Mutating a nanobody against a DUF1364 protein

The target is a DUF1364 domain-containing protein, or possibly one domain of it. Its binding site pairs a helical face, rich in aromatic and charged side chains, with neighbouring loops.

Target sequence: MKIVSKKLRDSARDEECTLQIVGVCNFNWQTTILAHLPDESNGMSTKSDDISACYACHACHDAIDRRNNDALMTGEEREWYMRRAMVRTWRRLIEKGIVNIKGIK

Starting nanobody: EVQLVESGGGLVQPGGSLRLSCTASGMVTNILGMGWYRQAPGNQRELAATIYSSGNTLYADSVKGRFTISRDKNTVYLQMNSLKPEDTAVYYCHLELPLSPIEGALYWGQGTQVTVSS

Folding the sequences together gives this model.
Amino acid sequence: MKIVSKKLRDSARDEECTLQIVGVCNFNWQTTILAHLPDESNGMSTKSDDISACYACHACHDAIDRRNNDALMTGEEREWYMRRAMVRTWRRLIEKGIVNIKGIK
Amino acid sequence: EVQLVESGGGLVQPGGSLRLSCTASGMVTNILGMGWYRQAPGNQRELAATIYSSGNTLYADSVKGRFTISRDKNTVYLQMNSLKPEDTAVYYCHLELPLSPIEGALYWGQGTQVTVSS
């Protein structure tokens, strides 16, 4: 089942960028969107699935989409940033009450 | 604990040069990126230059061709040539370390004043 939610996408408004790539992040939360994360592993695509996404400023989103010769980081570093961002975003969604996980706290 | 020791700032005339340095001390391994942001009075802190573990560099458009960032182990250098009054700012060394698979730490220096004035 793909998850598509306007509430998830709208939740990114004015939120802190969760990628915060060193040297790239503009620290301007007004540009933050719910950005879908690319998959480097050749595994199952999560495109258009709103749970495979993170809050990202425009600059970090553009940088993470750069591939191959345009990349700033190694593939391993890129994957590290994306993993961190997804976890940060999920924590924020739970804090905001948009995502509720049964049995916590 | 990671500490950043900055040096090399000062007052220069337009067209002059300065070289900033920043050394990371403490238990520092696997630096993701290291470099300089700058902040002029009344402005937001903005990128000047960053060098990544890949060796790739990122420069602000306003400094391309005039600034050169380089790294030797835990020390980063910013060679600033053809300095202009608009380069006047406090320059902050920064670096990021991965602390775990999902957490990192971003470190900032105390800042070094660079003033370009007649």
């Amino acid at each position: 089942m793909k998850i598509v939610s306007k509430k998830l996408r709208d939740s990114a408004r004015d939120e802190e960028c969760t990628l915060q790539i060193v040297g790239v992040c503009n620290f301007n939360w007004q540009t933050t969107i719910l950005a879908h994360l690319p998959d480097e592993s050749n595994g199952m695509s999560t495109k258009s699935d709103d749970i495979s996404a993170c809050y990202a400023c425009h600059a970090c989103h553009d940088a993470i989409d750069r591939r191959n010769n345009d990349a700033l980081m190694t593939g391993e570093e890129r994957e590290w940033y994306m993993r961190r961002a997804m976890v940060r975003t999920w924590r924020r969604l739970i804090e905001k009450g948009i995502v509720n996980i049964k049995g916590i706290k | 604990e990671v500490q950043l020791v900055e040096s090399g700032g000062g007052l220069v005339q337009p067209g002059g040069s300065l070289r900033l340095s920043c050394t990371a001390s403490g238990m520092v391994t696997n630096i993701l990126g290291m470099g300089w942001y700058r902040q002029a009075p009344g402005n937001q802190r903005e990128l000047a230059a960053t060098i990544y573990s890949s060796g790739n560099t990122l420069y602000a458009d306003s400094v391309k061709g005039r600034f050169t960032i380089s790294r030797d182990k835990n020390t980063v250098y910013l060679q600033m040539n053809s300095l202009k009054p608009e380069d006047t700012a406090v320059y902050y060394c920064h670096l990021e370390l991965p602390l775990s698979p999902i957490e990192g730490a971003l470190y900032w220096g105390q800042g070094t004043q660079v003033t370009v004035s007649s």

Numbering runs sequentially along each chain, without an antibody scheme. The target's helical face presents Glu76, Glu77, Trp80, Tyr81, Arg83, Arg84, Val87 and Arg91, and meets mainly the binder's CDR1 and CDR3. The target loops around Val22 and Leu72 meet mainly CDR2 and the framework. Every structure and binding outcome here comes from computation, with nothing measured. Each step mutates the reference, meaning the best design so far.

Step 1. Introducing Leu32 to Ile and Leu106 to Tyr into the binder increases its predicted affinity. In CDR1, Ile32 keeps leucine's contacts with target Glu77, Trp80 and Tyr81 and adds Val22. In CDR3, Leu106 only grazes target Val22 and Phe27, whereas tyrosine rests against Val22. Better burial of that valine may be the reason, though neither mutation can be credited separately. Both enter the reference.

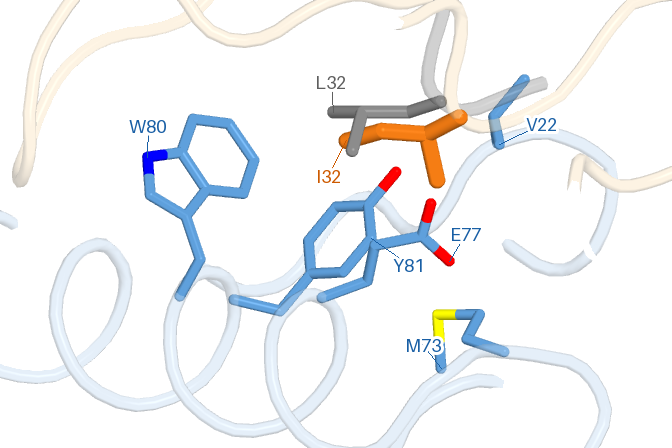
Leu32 to Ile, with the old side chain gray, the new one orange, and target Val22, Met73, Glu77, Trp80 and Tyr81 blue. Here and below, any dashes link polar atoms that lie close in one sampled model; the discussion ignores those that don't recur across predictions.

Step 2. Against the target, Tyr52 to Gln makes for a far worse predicted binder. This CDR2 tyrosine hydrogen-bonds to the backbone of target Val22 and lies against Val22 and Leu72. The variant cannot be placed reliably, so its contacts are unknown. Glutamine can hydrogen-bond too, but presumably lacks the ring's reach and packing surface. Tyr52 stays.

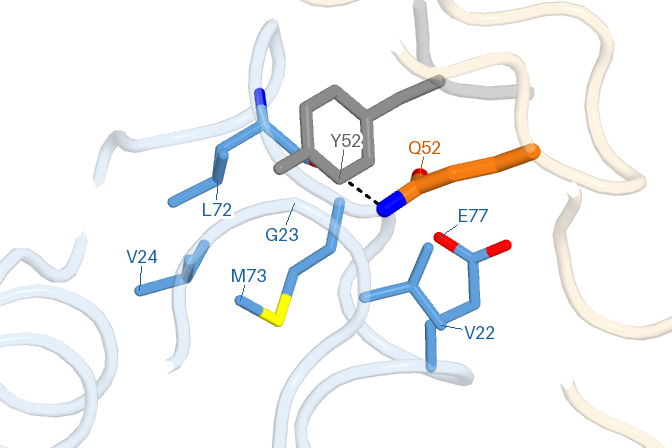
Tyr52 to Gln beside target Val22, Gly23, Val24 and Leu72.

Step 3. Ser53 to Leu with Gly104 to Asp is modelled as strongly unfavorable. In the reference, CDR2's Ser53 hydrogen-bonds to target Glu77, and CDR3's Gly104 brushes target Trp80 and Arg84. No trustworthy complex emerges for the variant. Leucine lacks the hydroxyl, and aspartate may crowd a tight spot, so either could be responsible. Neither is kept.

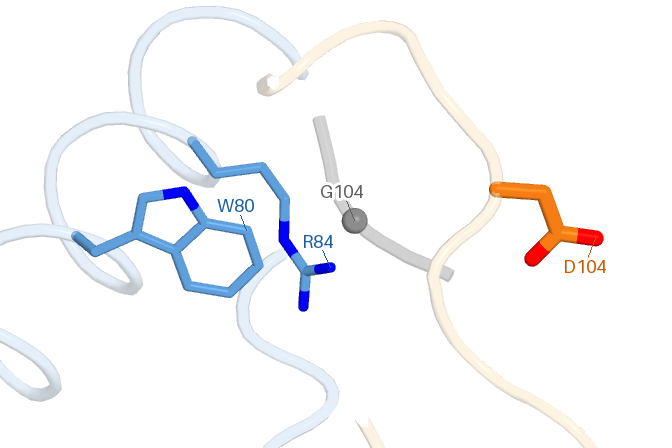
Gly104 to Asp near target Trp80 and Arg84, with the variant laid onto the earlier design's pose.

Step 4. Taken on its own, Leu58 to Met appears to disfavor predicted binding. The CDR2 leucine sits against target Val24, while methionine only skims Gly23. A branched side chain probably fills this patch better than a flexible, linear one. Leu58 remains.

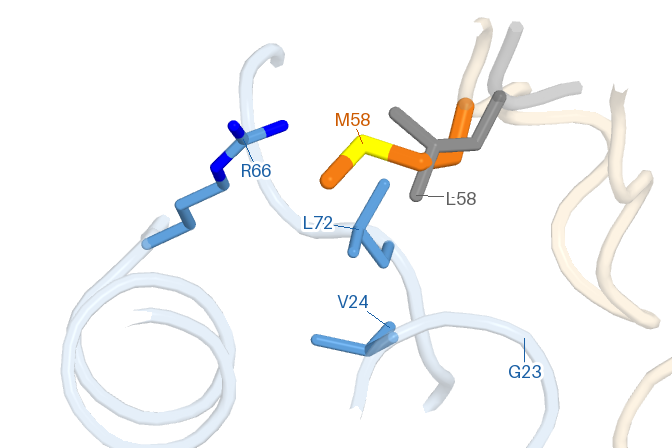
Leu58 to Met with target Gly23, Val24, Arg66 and Leu72.

Step 5. Introducing Pro101 to Tyr into CDR3 sharply decreases computed affinity. Proline makes only glancing contact with target Trp80 and Arg83, and tyrosine packs against both, plus Arg84. However, the binder loses Ser100's backbone hydrogen bond to Trp80, Ile102's contact with Arg83 and Leu58's with Val24. The bulky ring seems to gain its contacts at its neighbours' expense, and is dropped.

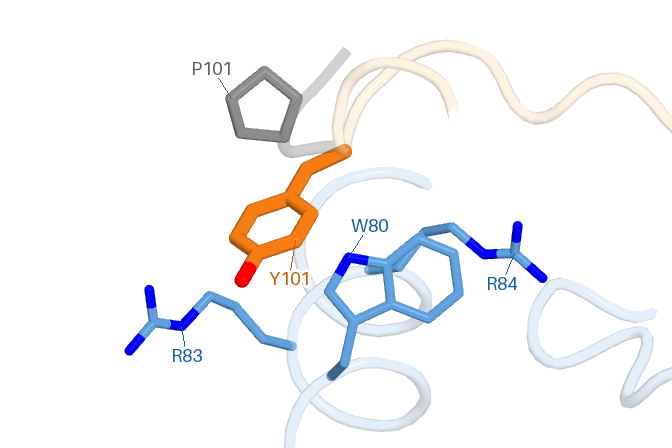
Pro101 to Tyr against target Trp80, Arg83 and Arg84, with the old binder laid onto the new pose.

Step 6. Pro98 to Arg makes for a better binder in the prediction. Both residues at this CDR3 position lean on target Trp80, but arginine also forms a salt bridge with Glu76. Its long stem and charged tip suit an aromatic ring beside an acid. That apparently outweighs losing binder Ile32's and Ser53's contacts with target Glu77, and Ser54's hydrogen bond to the Leu72 backbone. Arg98 joins the reference.

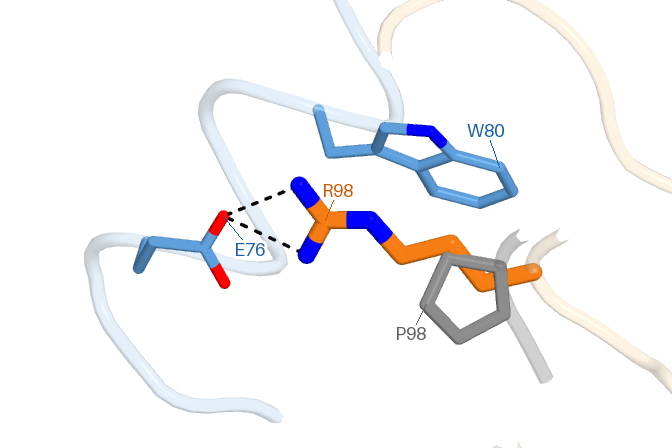
Pro98 to Arg next to target Glu76 and Trp80.

Step 7. Leu58 to Lys with Ile102 to Thr is predicted to be unfavorable. Leu58 now rests on target Leu72, whereas lysine merely brushes Gly23, Val24, Asp70 and Leu72. In CDR3, threonine keeps isoleucine's contact with target Arg83 but loses Val87. Both mutations put polar groups where hydrophobic ones were packed, a plausible cost that cannot be divided between them. The reference stands.

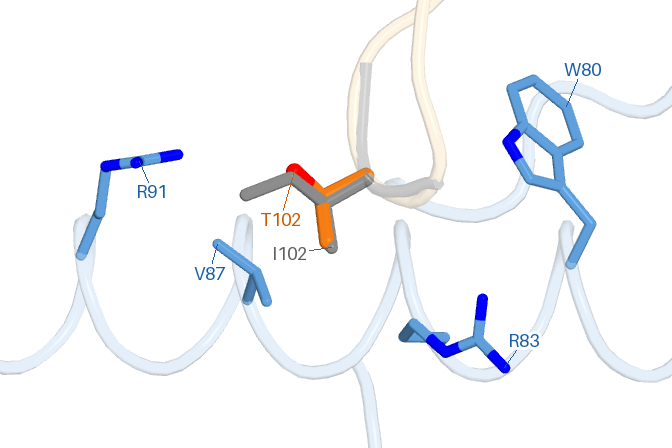
Ile102 to Thr among target Trp80, Arg83, Val87 and Arg91.

Step 8. On its own, Ile32 to Phe appears to disfavor modelled binding severely. Isoleucine nestles among target Val22, Trp80 and Tyr81, while the variant has no dependable placement. A space that accepts leucine or isoleucine may be too small for a rigid ring. Ile32 stays.

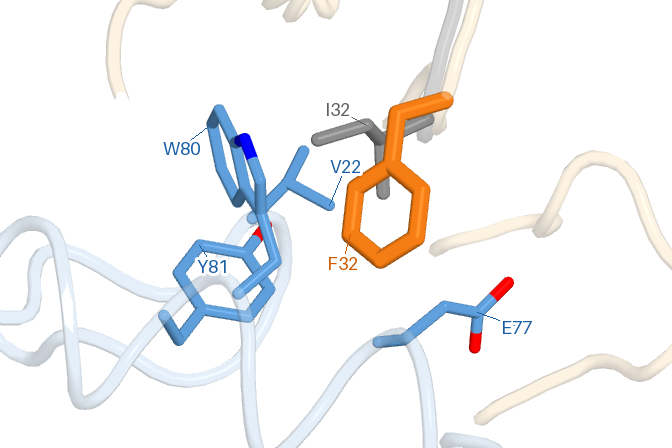
Ile32 to Phe facing target Val22, Glu77, Trp80 and Tyr81.

Step 9. Introducing Tyr106 to Lys lowers the binder's expected affinity. The tyrosine by now covers target Val22 and Phe27. Lysine trades that for a hydrogen bond to the backbone of target Gln20 and brings its positive charge near Arg84. Binder Glu103 also loses its salt bridge with target Arg91. Lost packing and repulsion probably both contribute, and Tyr106 is retained.

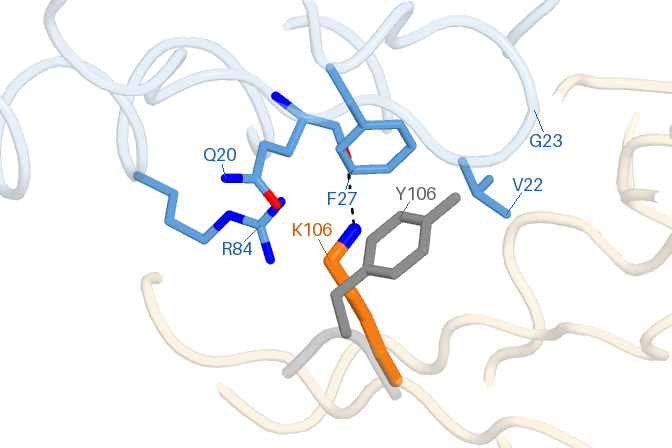
Tyr106 to Lys with target Gln20, Val22, Phe27 and Arg84.

Step 10. Against the target, Pro101 to Glu makes for an essentially unchanged predicted binder. Both residues hydrogen-bond through their backbone to target Trp80 and Arg83. Glutamate adds a salt bridge with Arg83 but sits near the target's negative Glu76, so attraction and repulsion may cancel. The reference keeps proline.

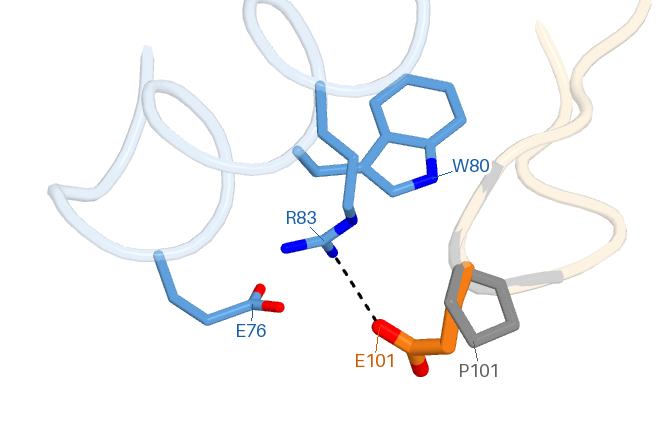
Pro101 to Glu near target Glu76, Trp80 and Arg83.

Step 11. Ser100 to Tyr with Tyr106 to Arg is computed to be unfavorable. In CDR3, Tyr100 packs against target Trp80 but gives up serine's backbone hydrogen bond to it. Arg106 leaves target Val22 and Phe27 to hydrogen-bond with Gln20, close to the positive Arg84. This echoes lysine at the same position, although Tyr100 may share the blame. Both are discarded.

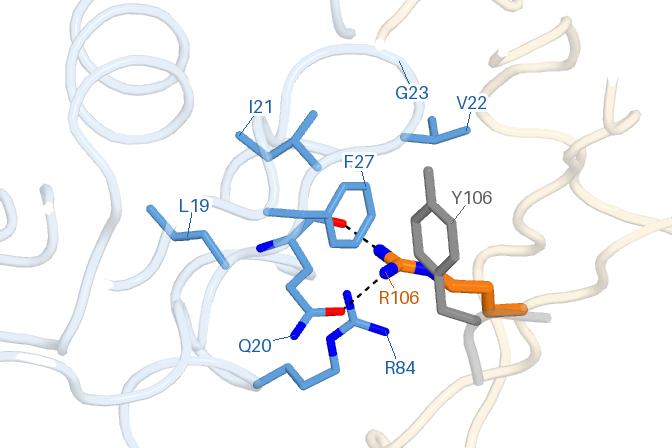
Tyr106 to Arg beside target Gln20, Val22, Phe27 and Arg84.

Step 12. Taken on its own, Glu96 to Leu appears to favor predicted binding. The CDR3 glutamate forms a salt bridge with target Arg84 and hydrogen bonds to Tyr81 and the Val22 backbone. Leucine forfeits these, keeps the packing against Val22 and Tyr81, and adds Trp80, while binder Ile32 loses touch with Val22 and Tyr81. Stripping water from a carboxylate is costly, and in this largely hydrophobic spot the polar bonds may not repay it. Leu96 enters the reference.

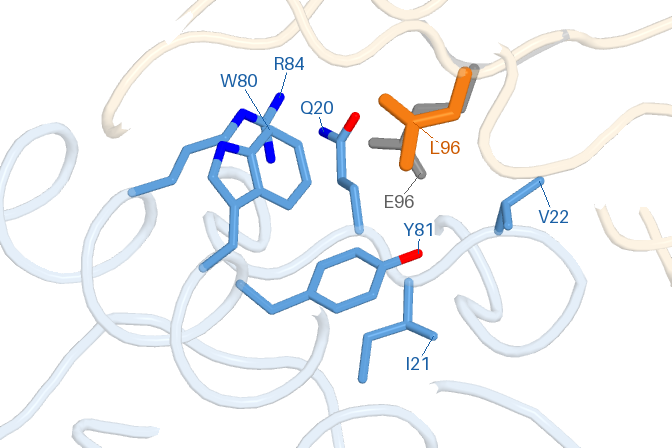
Glu96 to Leu among target Val22, Trp80, Tyr81 and Arg84.

Step 13. Introducing Leu96 to Tyr and Arg98 to Trp greatly decreases predicted affinity. Tyr96 keeps leucine's partners and adds a hydrogen bond to target Arg84. Trp98 lies across target Glu76, Glu77 and Trp80 but cannot form arginine's salt bridge, and the bridge from binder Glu103 to target Arg91 also goes. Lost charge pairing or excess bulk could explain the drop, with neither mutation isolated. The reference is unchanged.

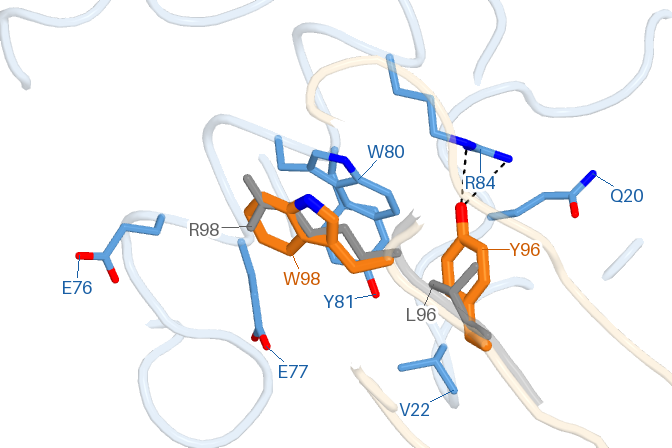
Leu96 to Tyr and Arg98 to Trp with target Val22, Glu76, Glu77, Trp80, Tyr81 and Arg84.

Step 14. Gly33 to Phe makes for a much worse binder in the model. The CDR1 glycine hardly reaches target Val22. Phenylalanine presses against it, but the binder shifts. Framework Tyr37 loses its packing with target Gly23 and Phe27, and its hydrogen bond moves from the Cys25 backbone to that of Gly23. The ring probably acts as a wedge, and Gly33 stays.

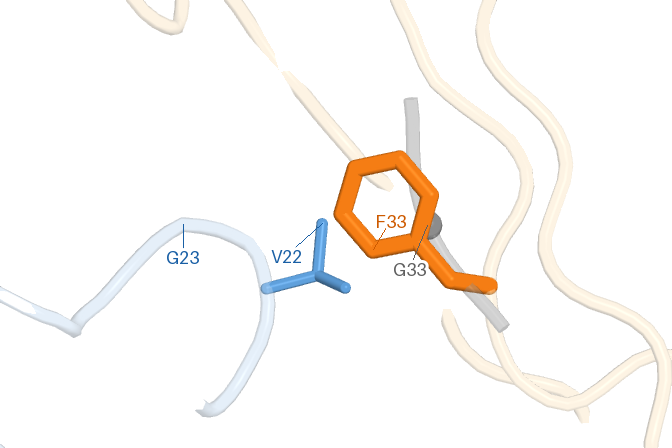
Gly33 to Phe next to target Val22 and Gly23.

Step 15. Ile102 to Val has no clear effect on predicted binding. The shorter side chain lets go of target Arg83 but holds Val87. Threonine did the reverse in step 7, hinting that hydrophobic contact with Val87 matters more, though that variant carried a second mutation. Ile102 remains.

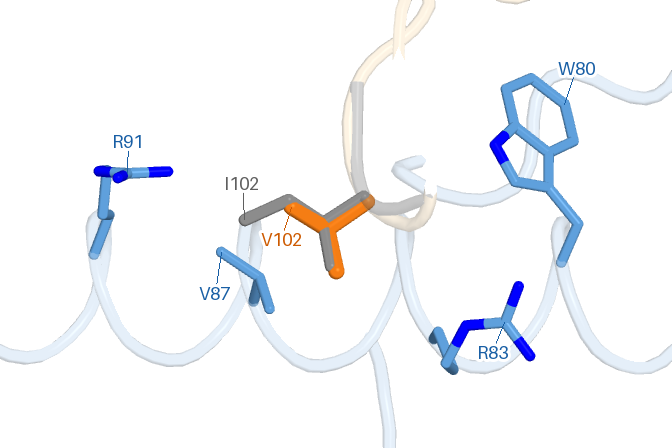
Ile102 to Val with target Trp80, Arg83, Val87 and Arg91.

Step 16. By itself, Gly104 to Asn appears to disfavor computed binding heavily. Glycine's faint contact with target Trp80 and Arg84 does not explain this, and the variant yields no reliable complex. As with aspartate in step 3, there may be no room for the side chain, or the loop may need glycine's backbone freedom. Gly104 is kept.

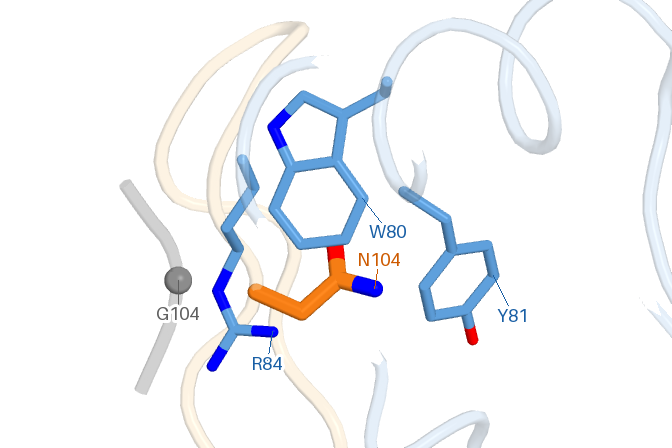
Gly104 to Asn near target Trp80, Tyr81 and Arg84, with the variant laid onto the earlier design's pose.

Step 17. Introducing Arg98 to Thr decreases the binder's predicted affinity. Threonine still touches target Trp80 and removes a positive charge near Arg83, but the Glu76 salt bridge is gone, as is binder Leu58's contact with target Leu72. Proline and tryptophan lack that bridge too, which supports it as arginine's advantage. Arg98 stays.

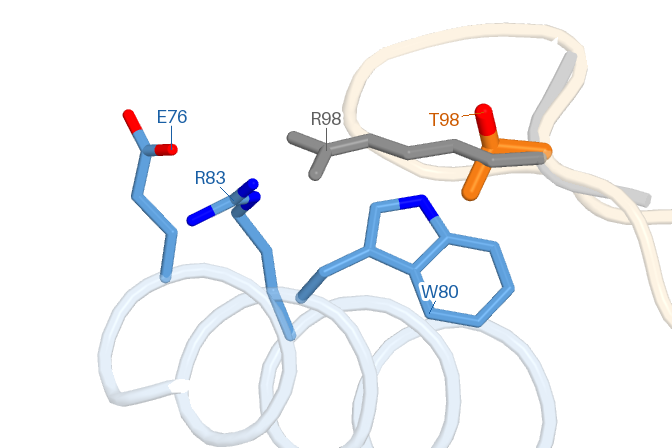
Arg98 to Thr beside target Glu76, Trp80 and Arg83.

The best design overall is the one from step 12, carrying Leu32 to Ile, Glu96 to Leu, Pro98 to Arg and Leu106 to Tyr. It is predicted to bind far better than the start, with a confidently modelled interface.

Final sequence: EVQLVESGGGLVQPGGSLRLSCTASGMVTNIIGMGWYRQAPGNQRELAATIYSSGNTLYADSVKGRFTISRDKNTVYLQMNSLKPEDTAVYYCHLLLRLSPIEGAYYWGQGTQVTVSS

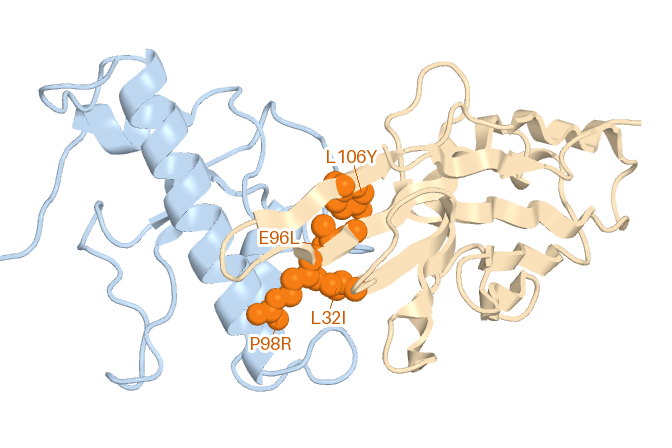
The final complex, with the target pale blue, the binder pale orange, and side chains that differ from the start as orange spheres.

The predictions favor a binder with medium-sized aliphatic side chains at 32 and 96, facing the target's Val22, Trp80 and Tyr81 patch. They favor arginine at 98 to span target Trp80 and Glu76, and tyrosines at 52 and 106 around target Val22. Branched hydrophobic residues suit the edges: leucine at 58 by target Leu72, and isoleucine or valine at 102 against target Val87. Binder Tyr37 and Glu103 contact the target's Val22 loop and Arg91 respectively, though neither is tested by mutation.

The same predictions favor keeping glycine at 33 and 104, and avoiding aromatic rings at 32, 33 and 101 and positive charge at 106. An added contact is worth little in these models if it displaces existing ones, and a salt bridge is not automatically a gain when it sits in hydrophobic surroundings or beside a like charge.